Designing a minibinder against the repressor AllR

The starting design is a 65-residue minibinder that rests a helix and part of a sheet against the bacterial HTH-type transcriptional repressor AllR. Every structure and binding outcome here comes from computation, and none has been measured.

Target sequence: MSKRILSVDKAVSILGCFSQHEELGITDIVNLSGLQKSTVYDLVNTLHLNGMLEQNLKTKKYQLGIKLFEFGCLYGKRNTLKKRAESECLTLAQYYTATVHLATHDSGEVIYIDKYEDPQAKVSYSHIGKRAPMTCTGVGKAMLAFLGTEYLEKYIYSQPFPRETEKSILSKHELEESIKQIKSRGYATDYEEIIPGVHCVAAPIFNIAGNVIASISISCFAQFITLQNEEQIGAVVKQAAHNISRGLT

Starting design: MKKELVFDLNSPSYKALKKAVEEGDIEKGKVFKVLNENGVPVKYRVSEIYEDEDGNEKLRLVRVD

Co-folded model of the target and the binder:
């Protein structure tokens, strides 16, 4: 195992403070990070000099810097999954007048990498670049069903299950029953598990090696995806996921 | 598929629809798609947003032919 460099960890932690805050002063960063003020000064200055933070000259507060945008754009341009998925996602969103998400996973969390939404069917706000729980999202459960026992033990069962709603899955037993169902039918459902009043259907996307790498979903008002129509909607989402998977190398 | 649908916005499962009405994203005259029992989109128009005699907020939809 390589040696962990604490000053790098601290710099990353400081950048993380901006996840919920557009601008922060030094004192705000001290309070959020728990680091000593002298350490924050040095790291913020270094991040600023490297373009990872920018400073408002009037307020002296900081915001995320342009270099992070450059890295994000390079990452996005090199992501063949996003390119391959675009037409399938647009087709679903237009046909259903629904929110369509493309998501991947990282260390036991969902990361939304693309979103297609009709303004009239707005059921959630933007999640691109945001993380979400895997156990109570359709996109997350669709991936968990195929990630294997070692992944579940390392990232999911090692922590309490998040309660986002009264419907969230809160136990290993419930999740494993959901996984069995997803493996059998090829799609996951989220019936108000992440957001009250919202239902989702999701299906996994596999690379050429057969590993699950992402998932695609539709999300609607709960009244639009019901037990009566779920199987037909599931089949459509599965086909979209299959078409995307087939286009990957 | 029914020609008319009435949704009870005070019901817990309608929270997302209620929020959309409150924010102005759904209003009288707007058309949107409801999925039928076969998952096929069917167009409905919002004909009325009202309170019934018991004070329950309702959303009435009429199918667009």
């Amino acid at each position: 195992m390589s040696k962990r460099i604490l000053s790098v960890d601290k710099a990353v932690s400081i950048l993380g403070c901006f996840s919920q805050h557009e601008e922060l002063g030094i004192t705000d960063i001290v309070n959020l990070s728990g680091l000593q003020k002298s350490t924050v000064y040095d790291l913020v200055n270094t991040l600023h000099l490297n373009g990872m933070l920018e400073q408002n000259l009037k307020t002296k507060k900081y915001q995320l810097g342009i270099k992070l945008f450059e890295f994000g754009c390079l990452y996005g341009k090199r992501n063949t999954l996003k390119k391959r998925a675009e037409s399938e996602c647009l087709t679903l969103a237009q046909y259903y007048t629904a929110t369509v998400h493309l998501a991947t996973h990282d260390s036991g969390e969902v990361i939304y990498i693309d979103k297609y939404e009709d303004p009239q069917a707005k059921v959630s706000y933007s999640h691109i670049g945001k993380r979400a729980p895997m156990t109570c999202t359709g996109v997350g459960k669709a991936m968990l069903a195929f990630l294997g026992t070692e992944y579940l033990e390392k990232y999911i069962y090692s922590q309490p299950f998040p309660r986002e709603t009264e419907k969230s899955i809160l136990s290993k037993h419930e999740l494993e029953e959901s996984i069995k169902q997803i493996k059998s039918r090829g799609y996951a459902t989220d019936y108000e598990e992440i957001i009250p009043g919202v239902h989702c259907v999701a299906a996994p996307i596999f690379n050429i090696a057969g590993n699950v790498i992402a998932s695609i979903s539709i999300s609607c008002f709960a009244q639009f995806i019901t037990l009566q129509n779920e199987e037909q909607i599931g089949a459509v989402v599965k086909q979209a996921a299959h078409n995307i998977s087939r286009g990957l190398t | 598929m029914k020609k008319e649908l009435v949704f009870d916005l005070n019901s817990p499962s309608y929270k997302a629809l209620k929020k959309a009405v409150e924010e102005g994203d759904i209003e009288k005259g707007k058309v949107f798609k409801v999925l039928n029992e076969n998952g096929v989109p069917v167009k409905y128009r919002v004909s009325e947003i009202y309170e019934d005699e018991d004070g329950n907020e309702k959303l009435r939809l009429v199918r667009v032919d």

The binder's helix lays Ala16, Leu17 and Ala20 against the target's Phe221. Its second strand brings Phe32, Val34 and Leu35 to the target's Phe224, while its Lys33 hydrogen bonds to the backbone of the target's Gln94 and Tyr95. Nearby, binder Pro41 meets target Tyr95 and Tyr96. All substitutions are in the binder, and each variant is compared with the parent sequence, the best design up to that point.

1. What happens with Ala16→Val/Leu35→Phe/Glu37→Met/Pro41→Ile? The variant underperforms in silico and is dropped. The model cannot place it reliably, so its contacts are unknown. In the parent, Ala16 sits against the target's Gly197 and Phe221, and Leu35 lies among its Tyr96, Phe224 and Ile233. Larger side chains may crowd these sites, but no single substitution can be blamed.

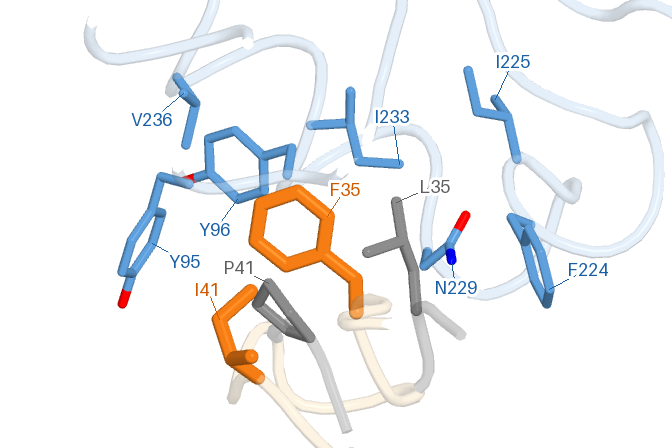
Leu35→Phe and Pro41→Ile near the target's Tyr95, Tyr96, Phe224 and Ile233, with old side chains in gray, new ones in orange and target residues in blue. Each close-up shows one of several predicted models, with close polar atoms joined by dashes; the text goes by what most predictions agree on, which may be fewer bonds.

2. How does Tyr14→Asn fare, in the loop before the helix? It scores above the parent sequence and replaces it. Tyrosine leans on the target's Gln223, whereas asparagine hydrogen bonds to it, although the backbone of binder Ser13 loses its own bond to that residue. A small amide, able to donate and accept hydrogen bonds, plausibly suits glutamine better than a bulky ring does.

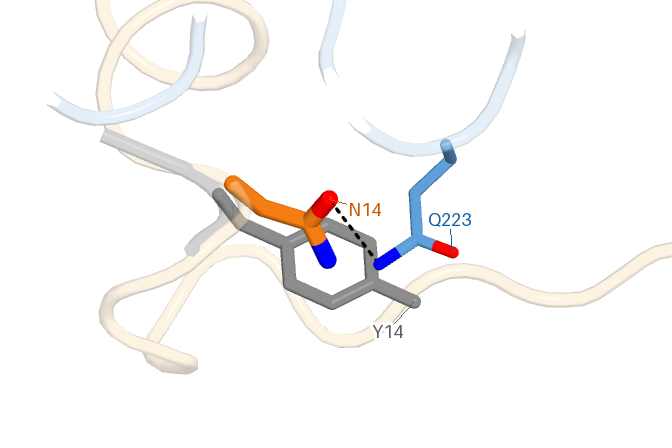
Tyr14→Asn beside the target's Gln223.

3. What do Leu17→Met/Glu37→Met do together? The prediction is essentially unchanged, and the parent stays. Leu17 touches the target's Phe221, and the longer methionine reaches Phe224 too. Binder Lys33 also gains a backbone hydrogen bond to target Thr97. In the loop, however, Met37 only grazes the target's Gln228, where glutamate rested firmly. These effects may cancel, or each may matter little.

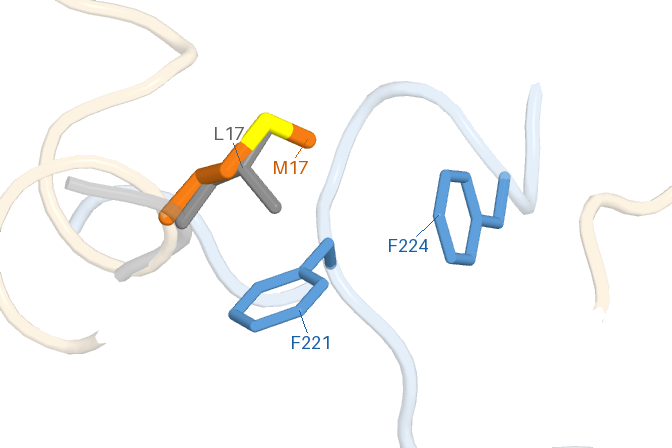
Leu17→Met with the target's Phe221 and Phe224.

4. Does Ser11→Tyr make a difference? It scores below the parent and is set aside. Neither side chain keeps a lasting hold on the target from this loop, so the contacts do not explain the decline.

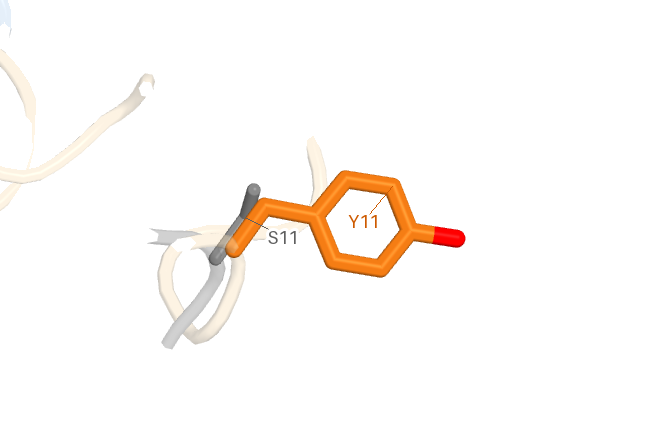
Ser11→Tyr, with no target residue near enough to show.

5. What about Leu35→Ile, a change of shape at constant size? This variant is predicted to bind more tightly and is carried forward. Isoleucine keeps leucine's contacts with the target's Tyr96, Phe224 and Ile233, and a backbone hydrogen bond now links it to target Asn229. Side chains branched close to the backbone favor strands, so isoleucine may hold this one in a better position.

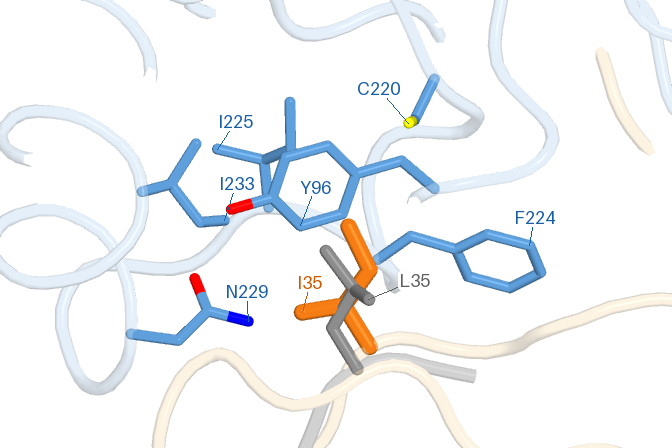
Leu35→Ile among the target's Tyr96, Phe224, Asn229 and Ile233.

6. How does the model judge the charge reversals Lys3→Asp/Asp25→Arg? The variant outperforms the parent in silico, and both substitutions stay. Position 3 is out of contact either way. Asp25, which paired with the target's Lys122 in the starting design, has no consistent partner in the parent. Arg25 lies along Lys122 and hydrogen bonds to its backbone, showing how like charges can still be neighbors. The binder's Lys19 and Glu23 also pick up target Tyr125. Arginine looks the likelier contributor, though it is not tested alone.

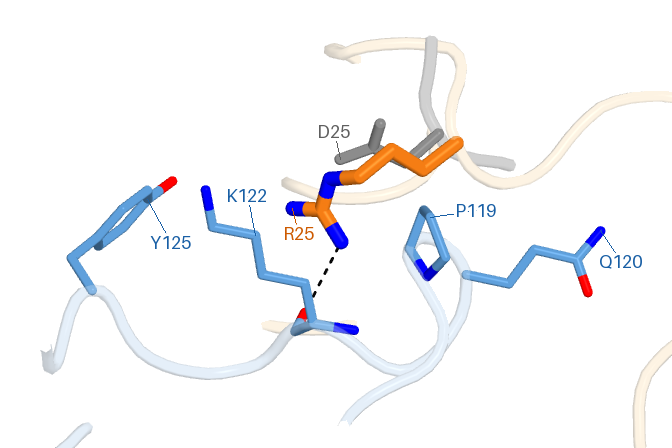
Asp25→Arg near the target's Lys122 and Tyr125.

7. What follows from Ala20→Pro, within the helix? By the model, the variant is far less likely to bind, and it is discarded. Alanine sits against the target's Phe221, but with proline no dependable complex emerges. Proline lacks the backbone amide hydrogen that a helix needs, so it probably distorts the segment facing that ring.

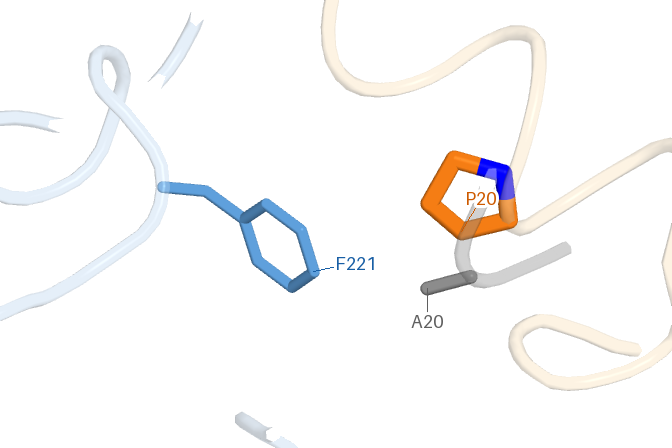
Ala20→Pro next to the target's Phe221.

8. And Asn36→Val, in the second strand? It is predicted to bind more weakly, so asparagine remains. Both residues make the same backbone hydrogen bond to the target's Asn229, leaving the result unexplained by contacts. A liking for strands is evidently not enough here.

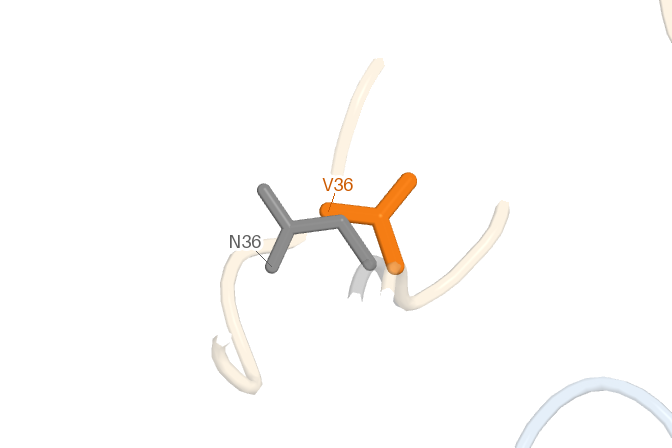
Asn36→Val, with no target residue within drawing range.

9. Where does Asn10→Asp/Leu17→Met/Lys30→Asp/Phe32→Met lead? It scores above the parent, and the whole set is adopted. Lys30 only brushes the target's Gln120, whereas Asp30 forms a salt bridge with its Lys122. Phe32 touches target Phe224, while the flexible Met32 spans Lys122, Phe221 and Phe224. Met17 again reaches both rings, and position 10 stays out of contact. Elsewhere, the contacts with target Tyr125 disappear, binder Arg25 trades its packing against Lys122 for a further hydrogen bond, and binder Ile26 settles against that lysine. Charge pairing and fuller coverage of the rings could both help, but the credit belongs to the group.

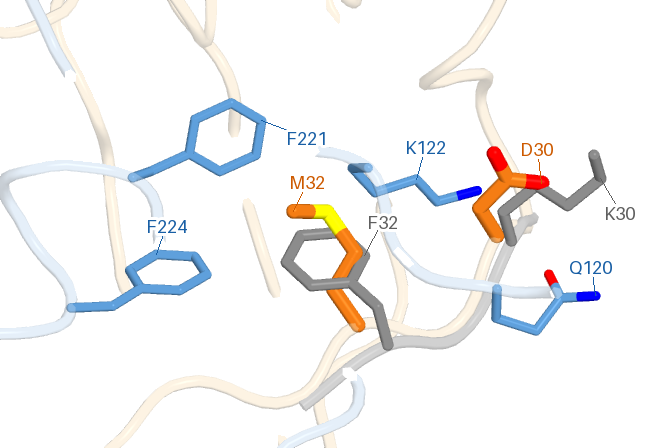
Phe32→Met and Lys30→Asp with the target's Gln120, Lys122, Phe221 and Phe224.

10. What does Ser11→Tyr do in this parent sequence? It scores about level and is not kept. Tyrosine now skims the target's Gln223, where serine has no regular contact. The earlier penalty does not recur, suggesting that the effect depends on the surrounding sequence.

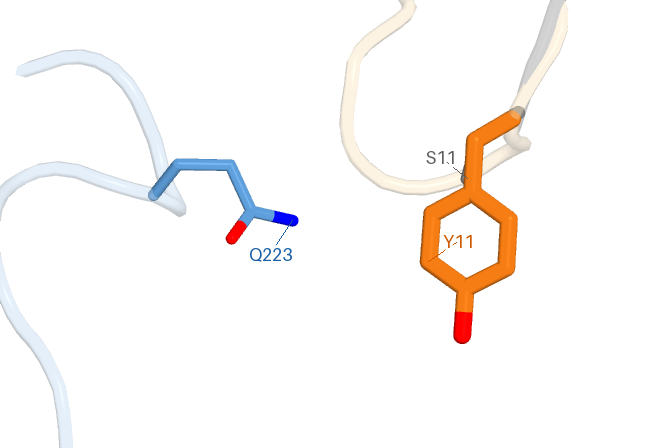
Ser11→Tyr near the target's Gln223.

11. How does Val34→Ile/Asn38→Gln/Gly39→His/Pro41→Ile compare? It underperforms by a wide margin in silico and is rejected. Positions 34, 38 and 41 keep their partners. Gly39 hardly meets the target, while His39 hydrogen bonds to its Tyr96 and presses against Gln232 and Ile233. Yet binder Met32 loses target Phe221, Ile35 loses Phe224, and Lys33 loses its bond to the Tyr95 backbone. Added bulk at the edge may pry the central strand out of place.

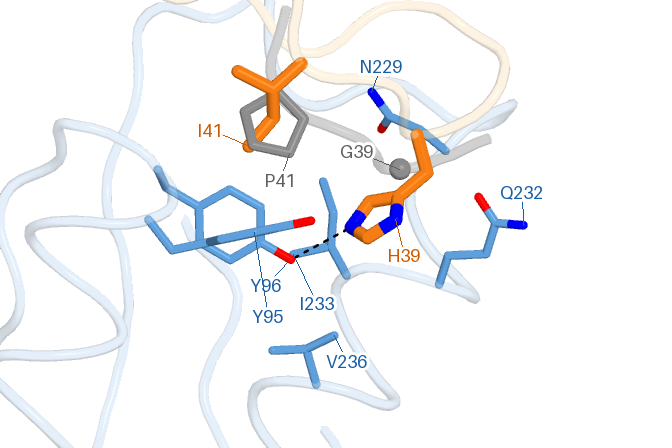
Gly39→His and Pro41→Ile near the target's Tyr95, Tyr96, Gln232 and Ile233.

12. What comes of Asn14→Ser/Met17→Gln/Arg25→Gly/Ile26→Lys? The variant scores far below the parent, which stands. No trustworthy arrangement of the complex is found. In the parent, Asn14 now only grazes target Gln223, but Met17 and Ile26 cover target Phe221, and Arg25 bonds to Lys122. Polar replacements beside the ring and the loss of arginine could each be costly.

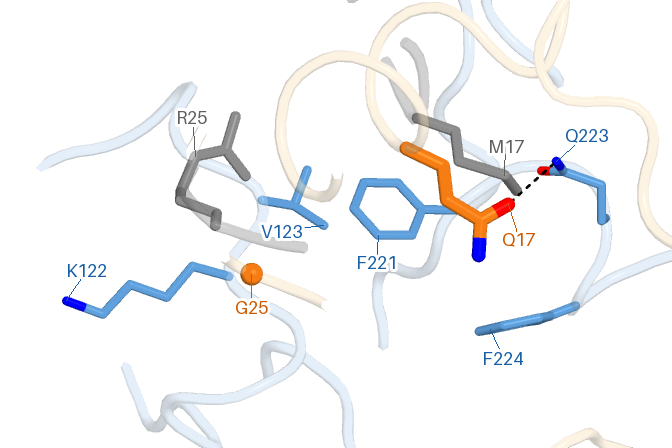
Met17→Gln and Arg25→Gly with the target's Lys122, Phe221 and Phe224.

13. Does Val62→Lys, in the fourth strand, matter? Predicted binding holds about steady, and valine is retained. Neither residue engages the target, which may be why the added charge is tolerated.

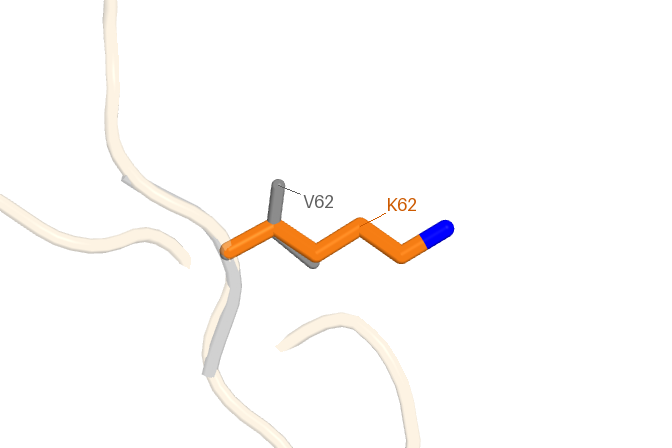
Val62→Lys, with no target residue close enough to appear.

14. What is the effect of Val34→Met/Pro41→Leu? The variant is predicted to bind much more weakly and is not taken up. Val34 touches the target's Phe224, and methionine extends to Tyr96, Cys220 and Ile233 as well. Leu41 keeps proline's partners, target Tyr95 and Tyr96. Although new backbone hydrogen bonds form to target Gln120 and Thr97, binder Asp30 loses its salt bridge and Lys33 its bond to the Tyr95 backbone. The larger side chains seem to shift the strand at the expense of these polar links.

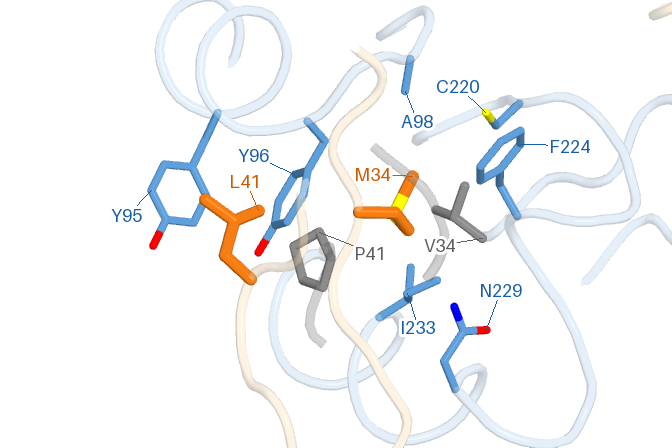
Val34→Met and Pro41→Leu near the target's Tyr95, Tyr96, Cys220, Phe224 and Ile233, with the old binder overlaid on the new pose.

15. How does Phe7→Tyr perform in the first strand? It is roughly even with the parent in silico, so phenylalanine stays. Either ring rests against the target's Gln223 and Phe224, and the added hydroxyl finds no evident partner.

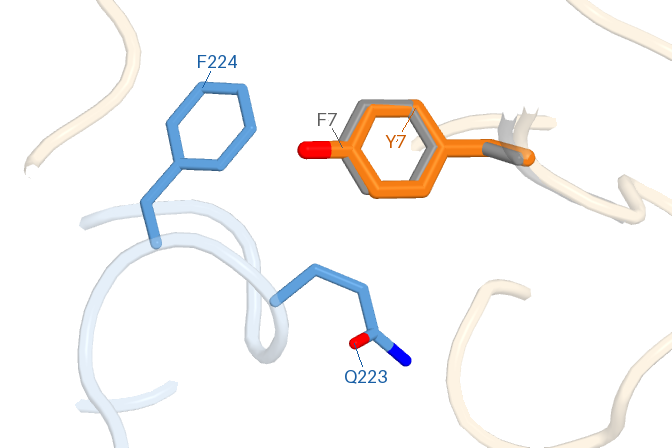
Phe7→Tyr beside the target's Gln223 and Phe224.

The best design overall is variant 9, which carries Lys3→Asp/Asn10→Asp/Tyr14→Asn/Leu17→Met/Asp25→Arg/Lys30→Asp/Phe32→Met/Leu35→Ile. It scores far above the starting design, and the model is confident of its interface.

Final design: MKDELVFDLDSPSNKAMKKAVEEGRIEKGDVMKVINENGVPVKYRVSEIYEDEDGNEKLRLVRVD

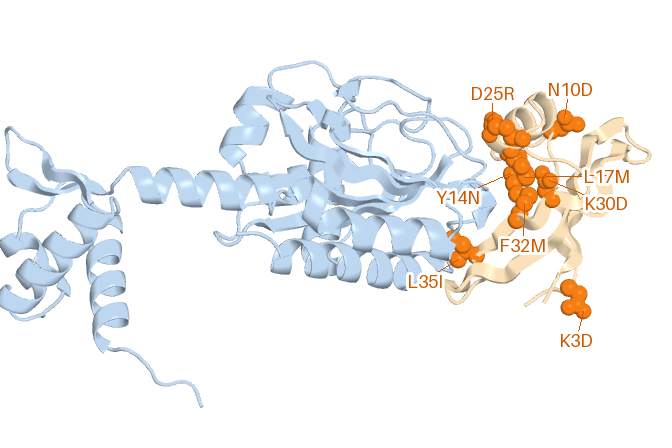
The final complex, with the target in pale blue, the binder in pale orange and side chains that differ from the start as orange spheres.

What does AllR want from a binder? The predictions favor nonpolar cover for its Phe221 and Phe224, supplied by the binder's Phe7, Met17, Ile26, Met32 and Val34, with small alanines at 16 and 20. They prefer isoleucine to leucine at binder position 35, among the target's Tyr96, Phe224 and Ile233. Around this core, the favored design offers Arg25 and Asp30 to target Lys122, Lys33 to the backbone of target Gln94 and Tyr95, and Asn36 to target Asn229. Near target Gln223, asparagine at binder position 14 is preferred to tyrosine.

The predictions argue against proline at binder position 20 and valine at 36. Less certainly, since these changes come only in groups, they discourage polar residues at 17 and 26, extra bulk at 16, 34, 35 and 39, and replacing Pro41. New contacts appear to be worth little when they displace those the second strand already makes.